Side-chain substitutions in a minibinder against a TonB C-terminal domain-containing protein

The target, a TonB C-terminal domain-containing protein from unclassified Flavobacteriales, is modelled with this sequence: MSLNNSKKKKFIQKSEYPGGIEGLRSFIKNNLKYPQKALENKIEGNVLVKYKVNSIGEIFNIQIIQGLGFGCDEEAIRIIKKLKYPKLLNRKIKVTTNKKISIKFRLPKRRDNIVINYQIIK

The starting design is a 65-residue minibinder: SDEEEYAALMRMLISPANRVIDEFAALRAAGRSEDELDMAFEFPSSAALERFYEILDEKYDELVN

Folding the sequences together gives this model.
Amino acid sequence: MSLNNSKKKKFIQKSEYPGGIEGLRSFIKNNLKYPQKALENKIEGNVLVKYKVNSIGEIFNIQIIQGLGFGCDEEAIRIIKKLKYPKLLNRKIKVTTNKKISIKFRLPKRRDNIVINYQIIK
Amino acid sequence: SDEEEYAALMRMLISPANRVIDEFAALRAAGRSEDELDMAFEFPSSAALERFYEILDEKYDELVN
């Protein structure tokens, strides 16, 4: 038996997105679908989104703080709705946390059916 | 008034933390389950929540040690 499993007790176990901020950014990057209207109008920028997460991992009250339009705001909301926060038991103390995130919209390479790392000088 | 904002934030965090610890201690003294805590809080940011947890852990450590 390892004494390393004899842990100091904490009153509260924290709820974090799996993999922390890096995991969150990776999920967003891998799930982002550029809206057709944004592609056609060469729209780039950031969508700032605010939402709440409760202790059982439910996401609610999703709000666009600063949008881009052209379908980007709807795409940002769709991505946020797909986030999966863990459920944690914290002595049945219910905690709601306000979250804010910037979702980056950067145009892909000029051919729609080809995905290449975006390094084009504009 | 950054000092006033800080003081207000600390009151926002410390009072709820005291309520949690007081209720926890009352449950222990009555021999009741710690799972009977039924309290709800909302925080304006992850930083505020992290600070609240730090205060709770400090008060818990004081209670049990």

The binder's strand pairs with a target strand through backbone hydrogen bonds to K94, T96 and N98. Its helices rest against the target's hydrophobic I93 and V95, and against F11 and I12 in a target loop. Positively charged target residues surround the site, including K10, K52, R91 and K99. All structures and outcomes here are model predictions, untested by experiment.

Each step alters the baseline, meaning the best binder so far. Step 1 changes the starting design by L to H at position 37, E to K at position 42 and L to K at position 56. L37 lies against target R91 and I93, E42 forms a salt bridge with target K52, and L56 touches target F11 and I12. The variant ranks worse, and the model cannot place it reliably. Lysine facing lysine and a charge beside hydrophobic residues are both plausible causes.

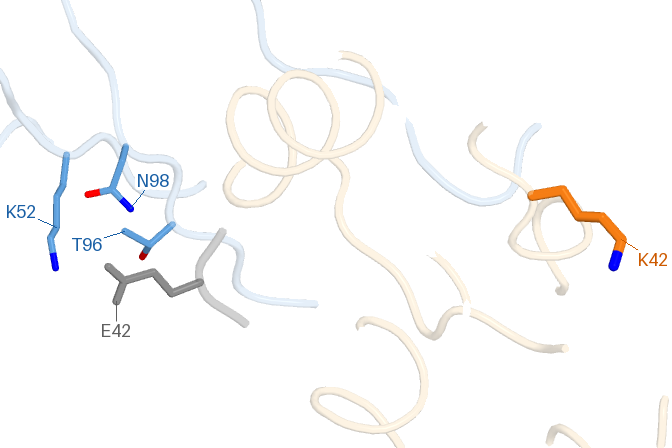
E to K at position 42 near target K52, T96 and N98, with the old side chain gray, the new one orange and the target's residues blue. Dashes in these pictures mark polar contacts in a single prediction; the description keeps to bonds found in a majority of the models.

Step 2 is F to D at position 24, where the first helix sets a ring against target F11. Predicted affinity is lower. No dependable pose emerges, probably because a short, charged aspartate is a poor partner for phenylalanine.

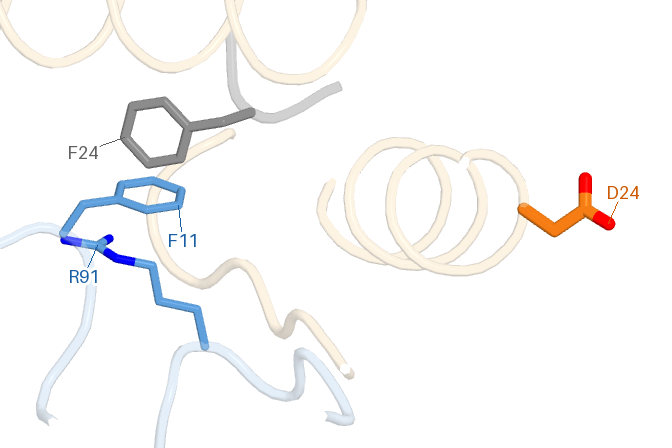
F to D at position 24, with target F11 and R91.

Step 3 combines M to Q at position 39, E to H at position 42 and L to I at position 49. M39 pairs its backbone with target K94, E42 bridges to target K52, and L49 rests on target V95 and T97. By the model, this design is far less likely to bind. Its placement is uncertain, and lost charge pairing and altered packing could each contribute.

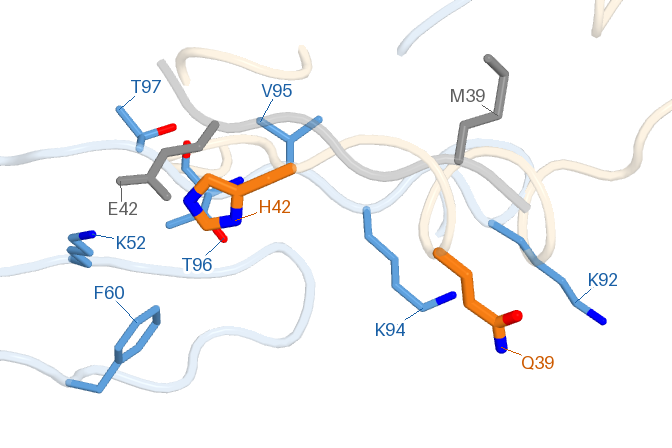
E to H at position 42 and M to Q at position 39, with target residues including K52, K94 and T96.

Step 4 makes F to G at position 41, P to N at position 44 and Y to D at position 60. F41 covers target I93 while pairing with the target strand, P44 grazes target N98, and Y60 contacts target F11. The result is far inferior by the score, with no trustworthy pose. Removing both rings likely costs hydrophobic contact, and glycine may also loosen the strand.

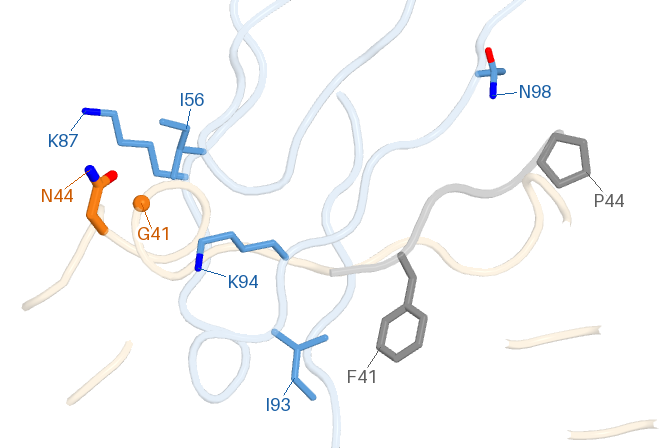
F to G at position 41 and P to N at position 44, with target residues including I93, K94 and N98.

Step 5 tries D to N at position 35, Y to H at position 53 and Y to S at position 60. On the target, D35 touches K92, Y53 touches I12 and K14, and Y60 touches F11. The set is predicted to diminish binding greatly, and the interface is left undefined. Smaller, more polar side chains probably cover the target loop less well than the tyrosines.

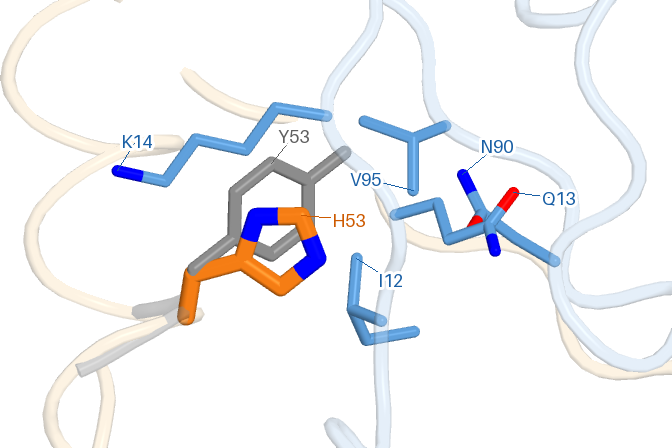
Y to H at position 53, with target residues including I12, Q13 and K14.

Step 6 is F to Y at position 24, again changing the ring beside target F11. The ranking is about the same, so the starting design remains the baseline. Y24 keeps that contact, and binder E34 now also leans on target R91. Compared with aspartate, tyrosine is presumably tolerated because it preserves the ring.

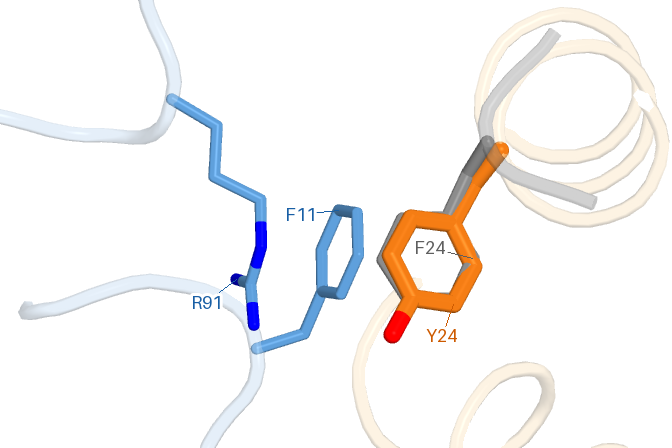
F to Y at position 24, beside target F11 and R91.

Step 7 brings F to R at position 43, P to E at position 44 and L to R at position 49. F43 and L49 both sit against target V95, while P44 brushes target N98. Predicted affinity is much lower, and the model finds no convincing arrangement. Arginines probably suit neither this hydrophobic spot nor its positive surroundings.

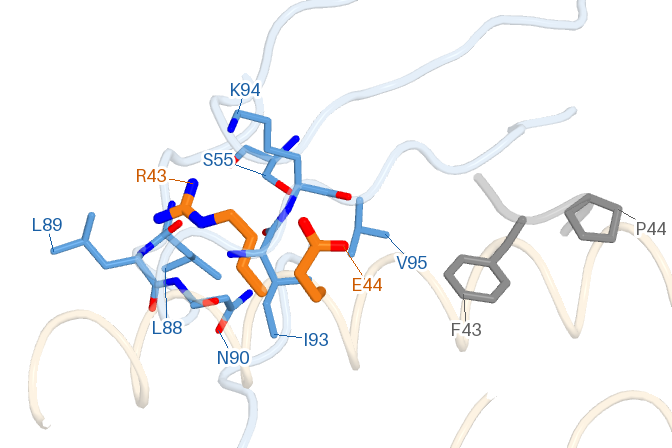
F to R at position 43 and P to E at position 44, with target residues including I93, K94 and V95.

Step 8 makes E to I at position 34, D to P at position 35 and E to D at position 42. The old residues meet target R91, K92 and K52 respectively, the glutamates through salt bridges. Predicted affinity is essentially unchanged, and the baseline stays. I34 has no stable contact and P35 only skims target R91, but D42 retains the K52 bridge and a hydrogen bond to target N98. Binder D38 loses its bridge to target K94, while the second helix gains contacts with target K10, F11 and I12, which may offset the losses.

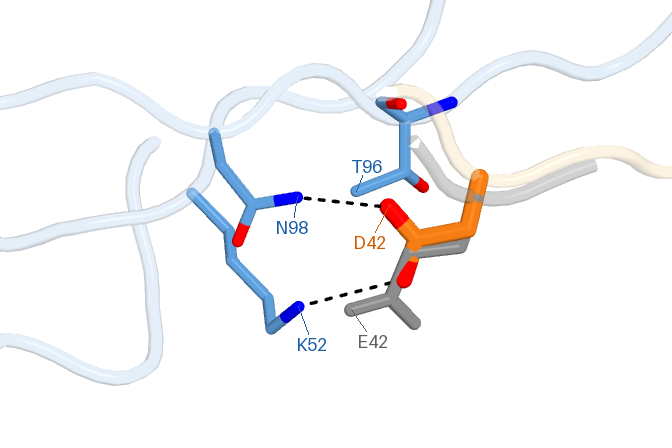
E to D at position 42, with target K52, T96 and N98.

Step 9 combines P to Y at position 16, F to Y at position 24 and A to S at position 40. P16 has no lasting target contact, F24 meets target F11, and A40 just reaches target K94. This design ranks far better and becomes the baseline. The contacts are essentially unchanged and do not explain the gain. Since Y24 alone is neutral, the other substitutions or the combination presumably matter. Replacing proline might steady the first helix, but no variant isolates that effect.

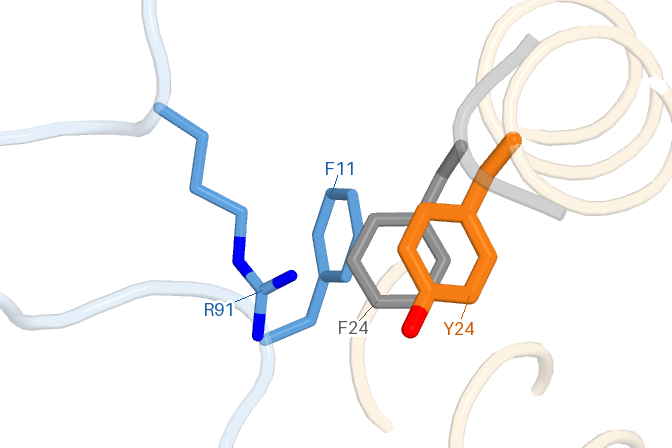
F to Y at position 24, shown with target F11 and R91.

Step 10 is L to I at position 49, whose leucine contacts target V95 in the new baseline. The variant ranks far worse. I49 touches target T97 instead, the pose shifts, and binder E34 loses its bridge to target R91 while E42 loses its hydrogen bond to target N98. Isoleucine branches closer to the backbone, so shape seems to matter here as well as hydrophobicity. The same substitution may have contributed in step 3.

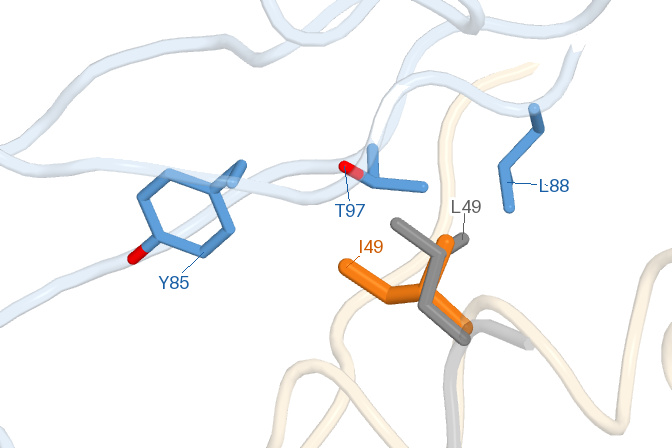
L to I at position 49, with target Y85, L88 and T97.

Step 11 tries E to I at position 34, F to I at position 41 and E to T at position 42. The glutamates pair with target R91 and K52, and F41 lies over target I93. Binding is far less likely by the model, and the new contacts cannot be trusted. I34 is tolerated in step 8, which points tentatively to the strand substitutions.

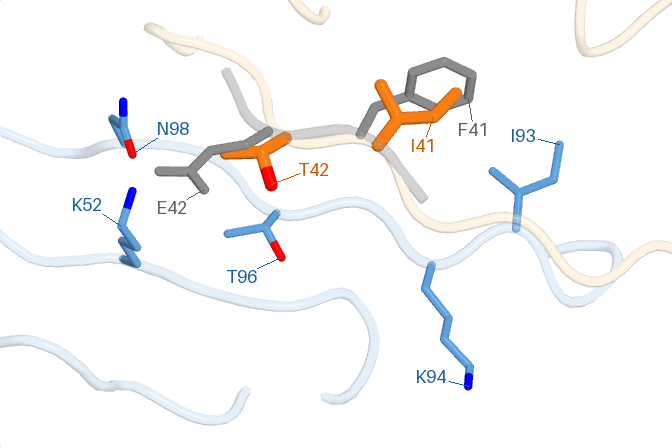
F to I at position 41 and E to T at position 42, with target residues including K52, I93 and T96.

Step 12 is I to T at position 14, a first-helix site without consistent target contact. The design is level with the baseline by the score and is not kept. T14 does not engage the target either, which likely explains the indifference.

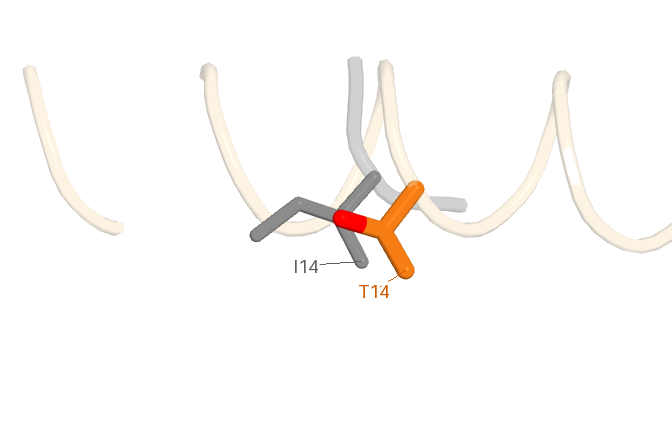
I to T at position 14, with no target residue near enough to draw.

Step 13 makes Y to M at position 24, E to Q at position 42 and S to E at position 46. Y24 rests on target F11, E42 bridges to target K52, and S46 hydrogen-bonds to target K99. Predicted affinity is far lower, with no settled pose. The missing ring, the neutralized acid or the longer side chain at 46 could each be responsible.

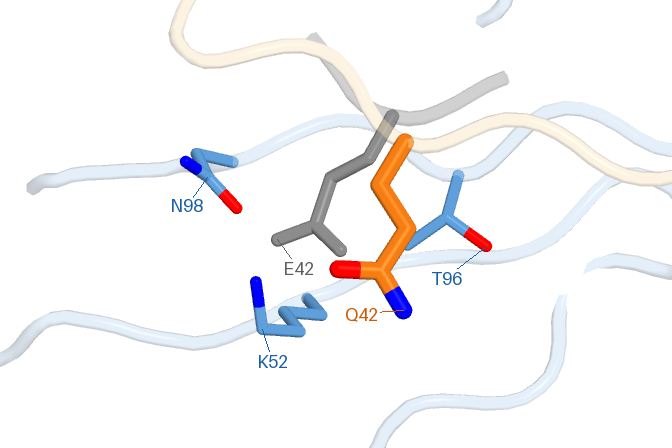
E to Q at position 42, with target K52, T96 and N98.

Step 14 combines E to Q at position 34, D to L at position 38 and S to I at position 40. E34 and D38 form salt bridges with target R91 and K94, and S40 lightly touches that same lysine. By the score, the variant is greatly inferior. Its pose is unreliable, perhaps because the binder's loop gives up negative charge facing a basic surface, though the bulkier I40 may also interfere.

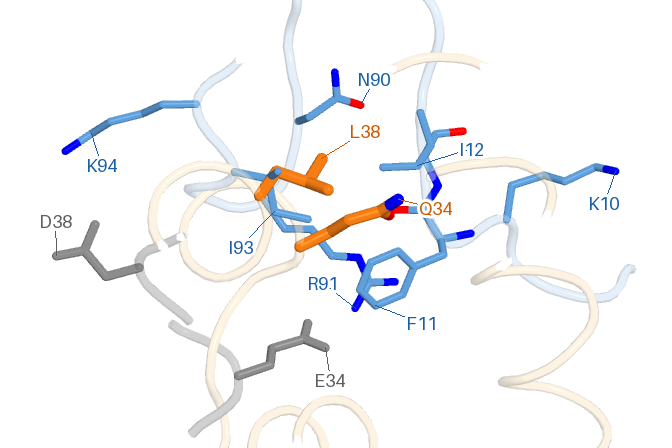
D to L at position 38 and E to Q at position 34, with target residues including R91, I93 and K94.

Step 15 brings E to K at position 34, M to F at position 39 and P to S at position 44. E34 pairs with target R91, the M39 backbone bonds to target K94, and P44 grazes target N98. These substitutions are predicted to diminish binding. K34 lies against target F11, F39 makes backbone bonds to target K92 and K94, and S44 remains marginal. Binder D57 also loses a hydrogen bond to the backbone of target I12. Reversing the charge near R91 is a reasonable but unproven explanation.

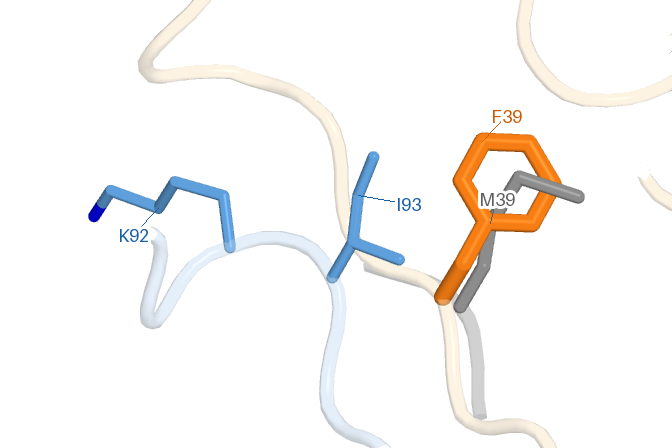
M to F at position 39, with target K92 and I93.

Step 16 is L to P at position 37, a loop residue that now only brushes target F11, R91 and K92. Predicted affinity is higher, and this becomes the baseline. P37 itself hardly reaches target K92 and I93, but binder E36 gains a salt bridge to target K9 and contact with R91, and Y24 also reaches K9. In exchange, binder V20, E34 and L56 lose their interactions with target F11, R91 and I12 respectively. Proline may hold the loop in a shape that presents E36 well.

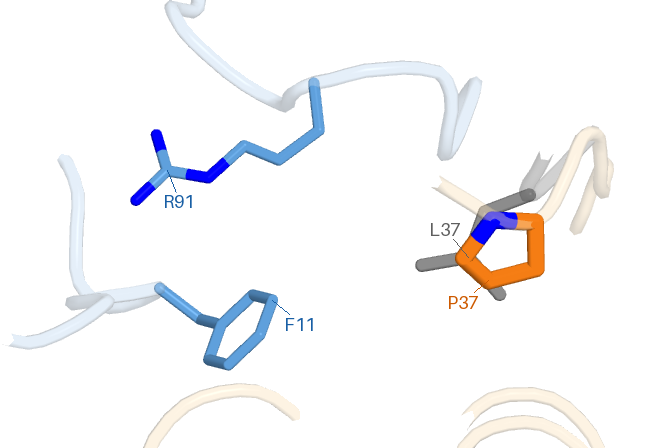
L to P at position 37, with target F11 and R91.

Step 17 tries E to L at position 42, P to L at position 44 and S to L at position 46. E42 bonds with target K52 and N98, P44 skims that asparagine, and S46 bonds with target K99. The design ranks far worse and cannot be positioned with confidence. A likely reason is that leucine side chains can make none of those polar bonds.

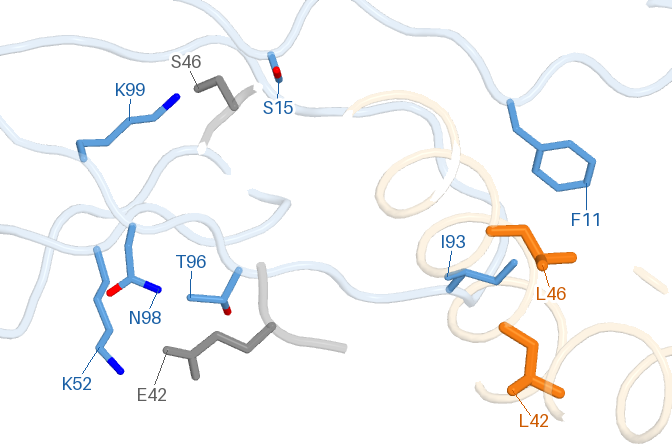
S to L at position 46 and E to L at position 42, with target residues including K52, N98 and K99.

Step 18 makes E to Q at position 36, E to Q at position 42 and L to S at position 56. E36 bridges to target K9 and R91, E42 bridges to target K52, and L56 touches target F11. The model finds binding much less likely and offers no reliable pose. Glutamine lacks the charge for a salt bridge and serine offers little hydrophobic surface, so several losses may add up.

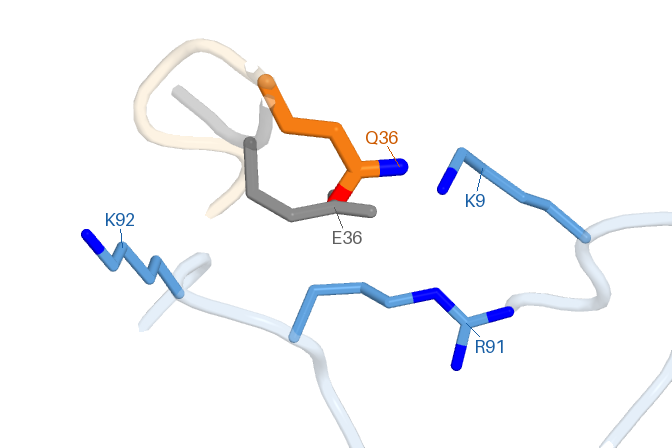
E to Q at position 36, with target K9, R91 and K92.

The best design overall comes from step 16 and carries Y16, Y24, P37 and S40. It ranks far better than the start, and its interface is confidently predicted. Its sequence is: SDEEEYAALMRMLISYANRVIDEYAALRAAGRSEDEPDMSFEFPSSAALERFYEILDEKYDELVN

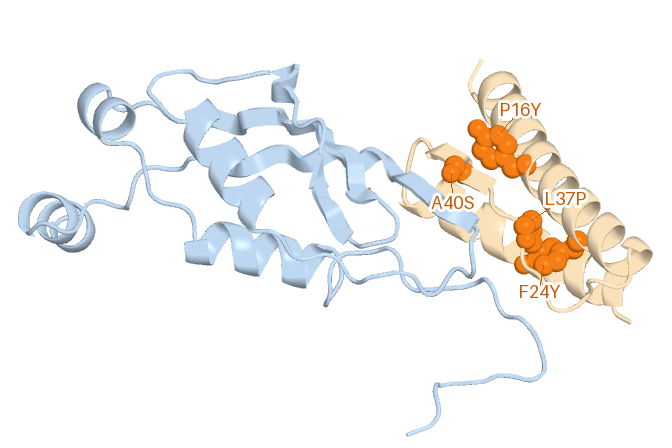
The whole final complex, with the target pale blue, the binder pale orange and the side chains that differ from the start as orange spheres.

The predictions favor a binder strand whose positions 39, 41 and 43 pair with the target backbone from K92 to N98. Hydrophobic side chains back it up, with binder V20 and F41 on target I93, and F43 and L49 on target V95. Position 49 prefers leucine to isoleucine. Around target F11 and I12, the favored binder has an aromatic ring at 24, along with Y53, L56 and Y60.

The predictions also favor acids facing the target's basic rim: binder E36 toward K9 and R91, D38 toward K94, and glutamate or possibly aspartate at 42 toward K52. Binder S46 supplies a small polar partner for target K99. Proline at 37 is predicted to boost binding, while Y16, Y24 and S40 are supported only as a group. The model disfavors charged or small polar residues at the hydrophobic contacts, and every variant lacking an acid at 42 ranks worse, although that loss is never tested alone.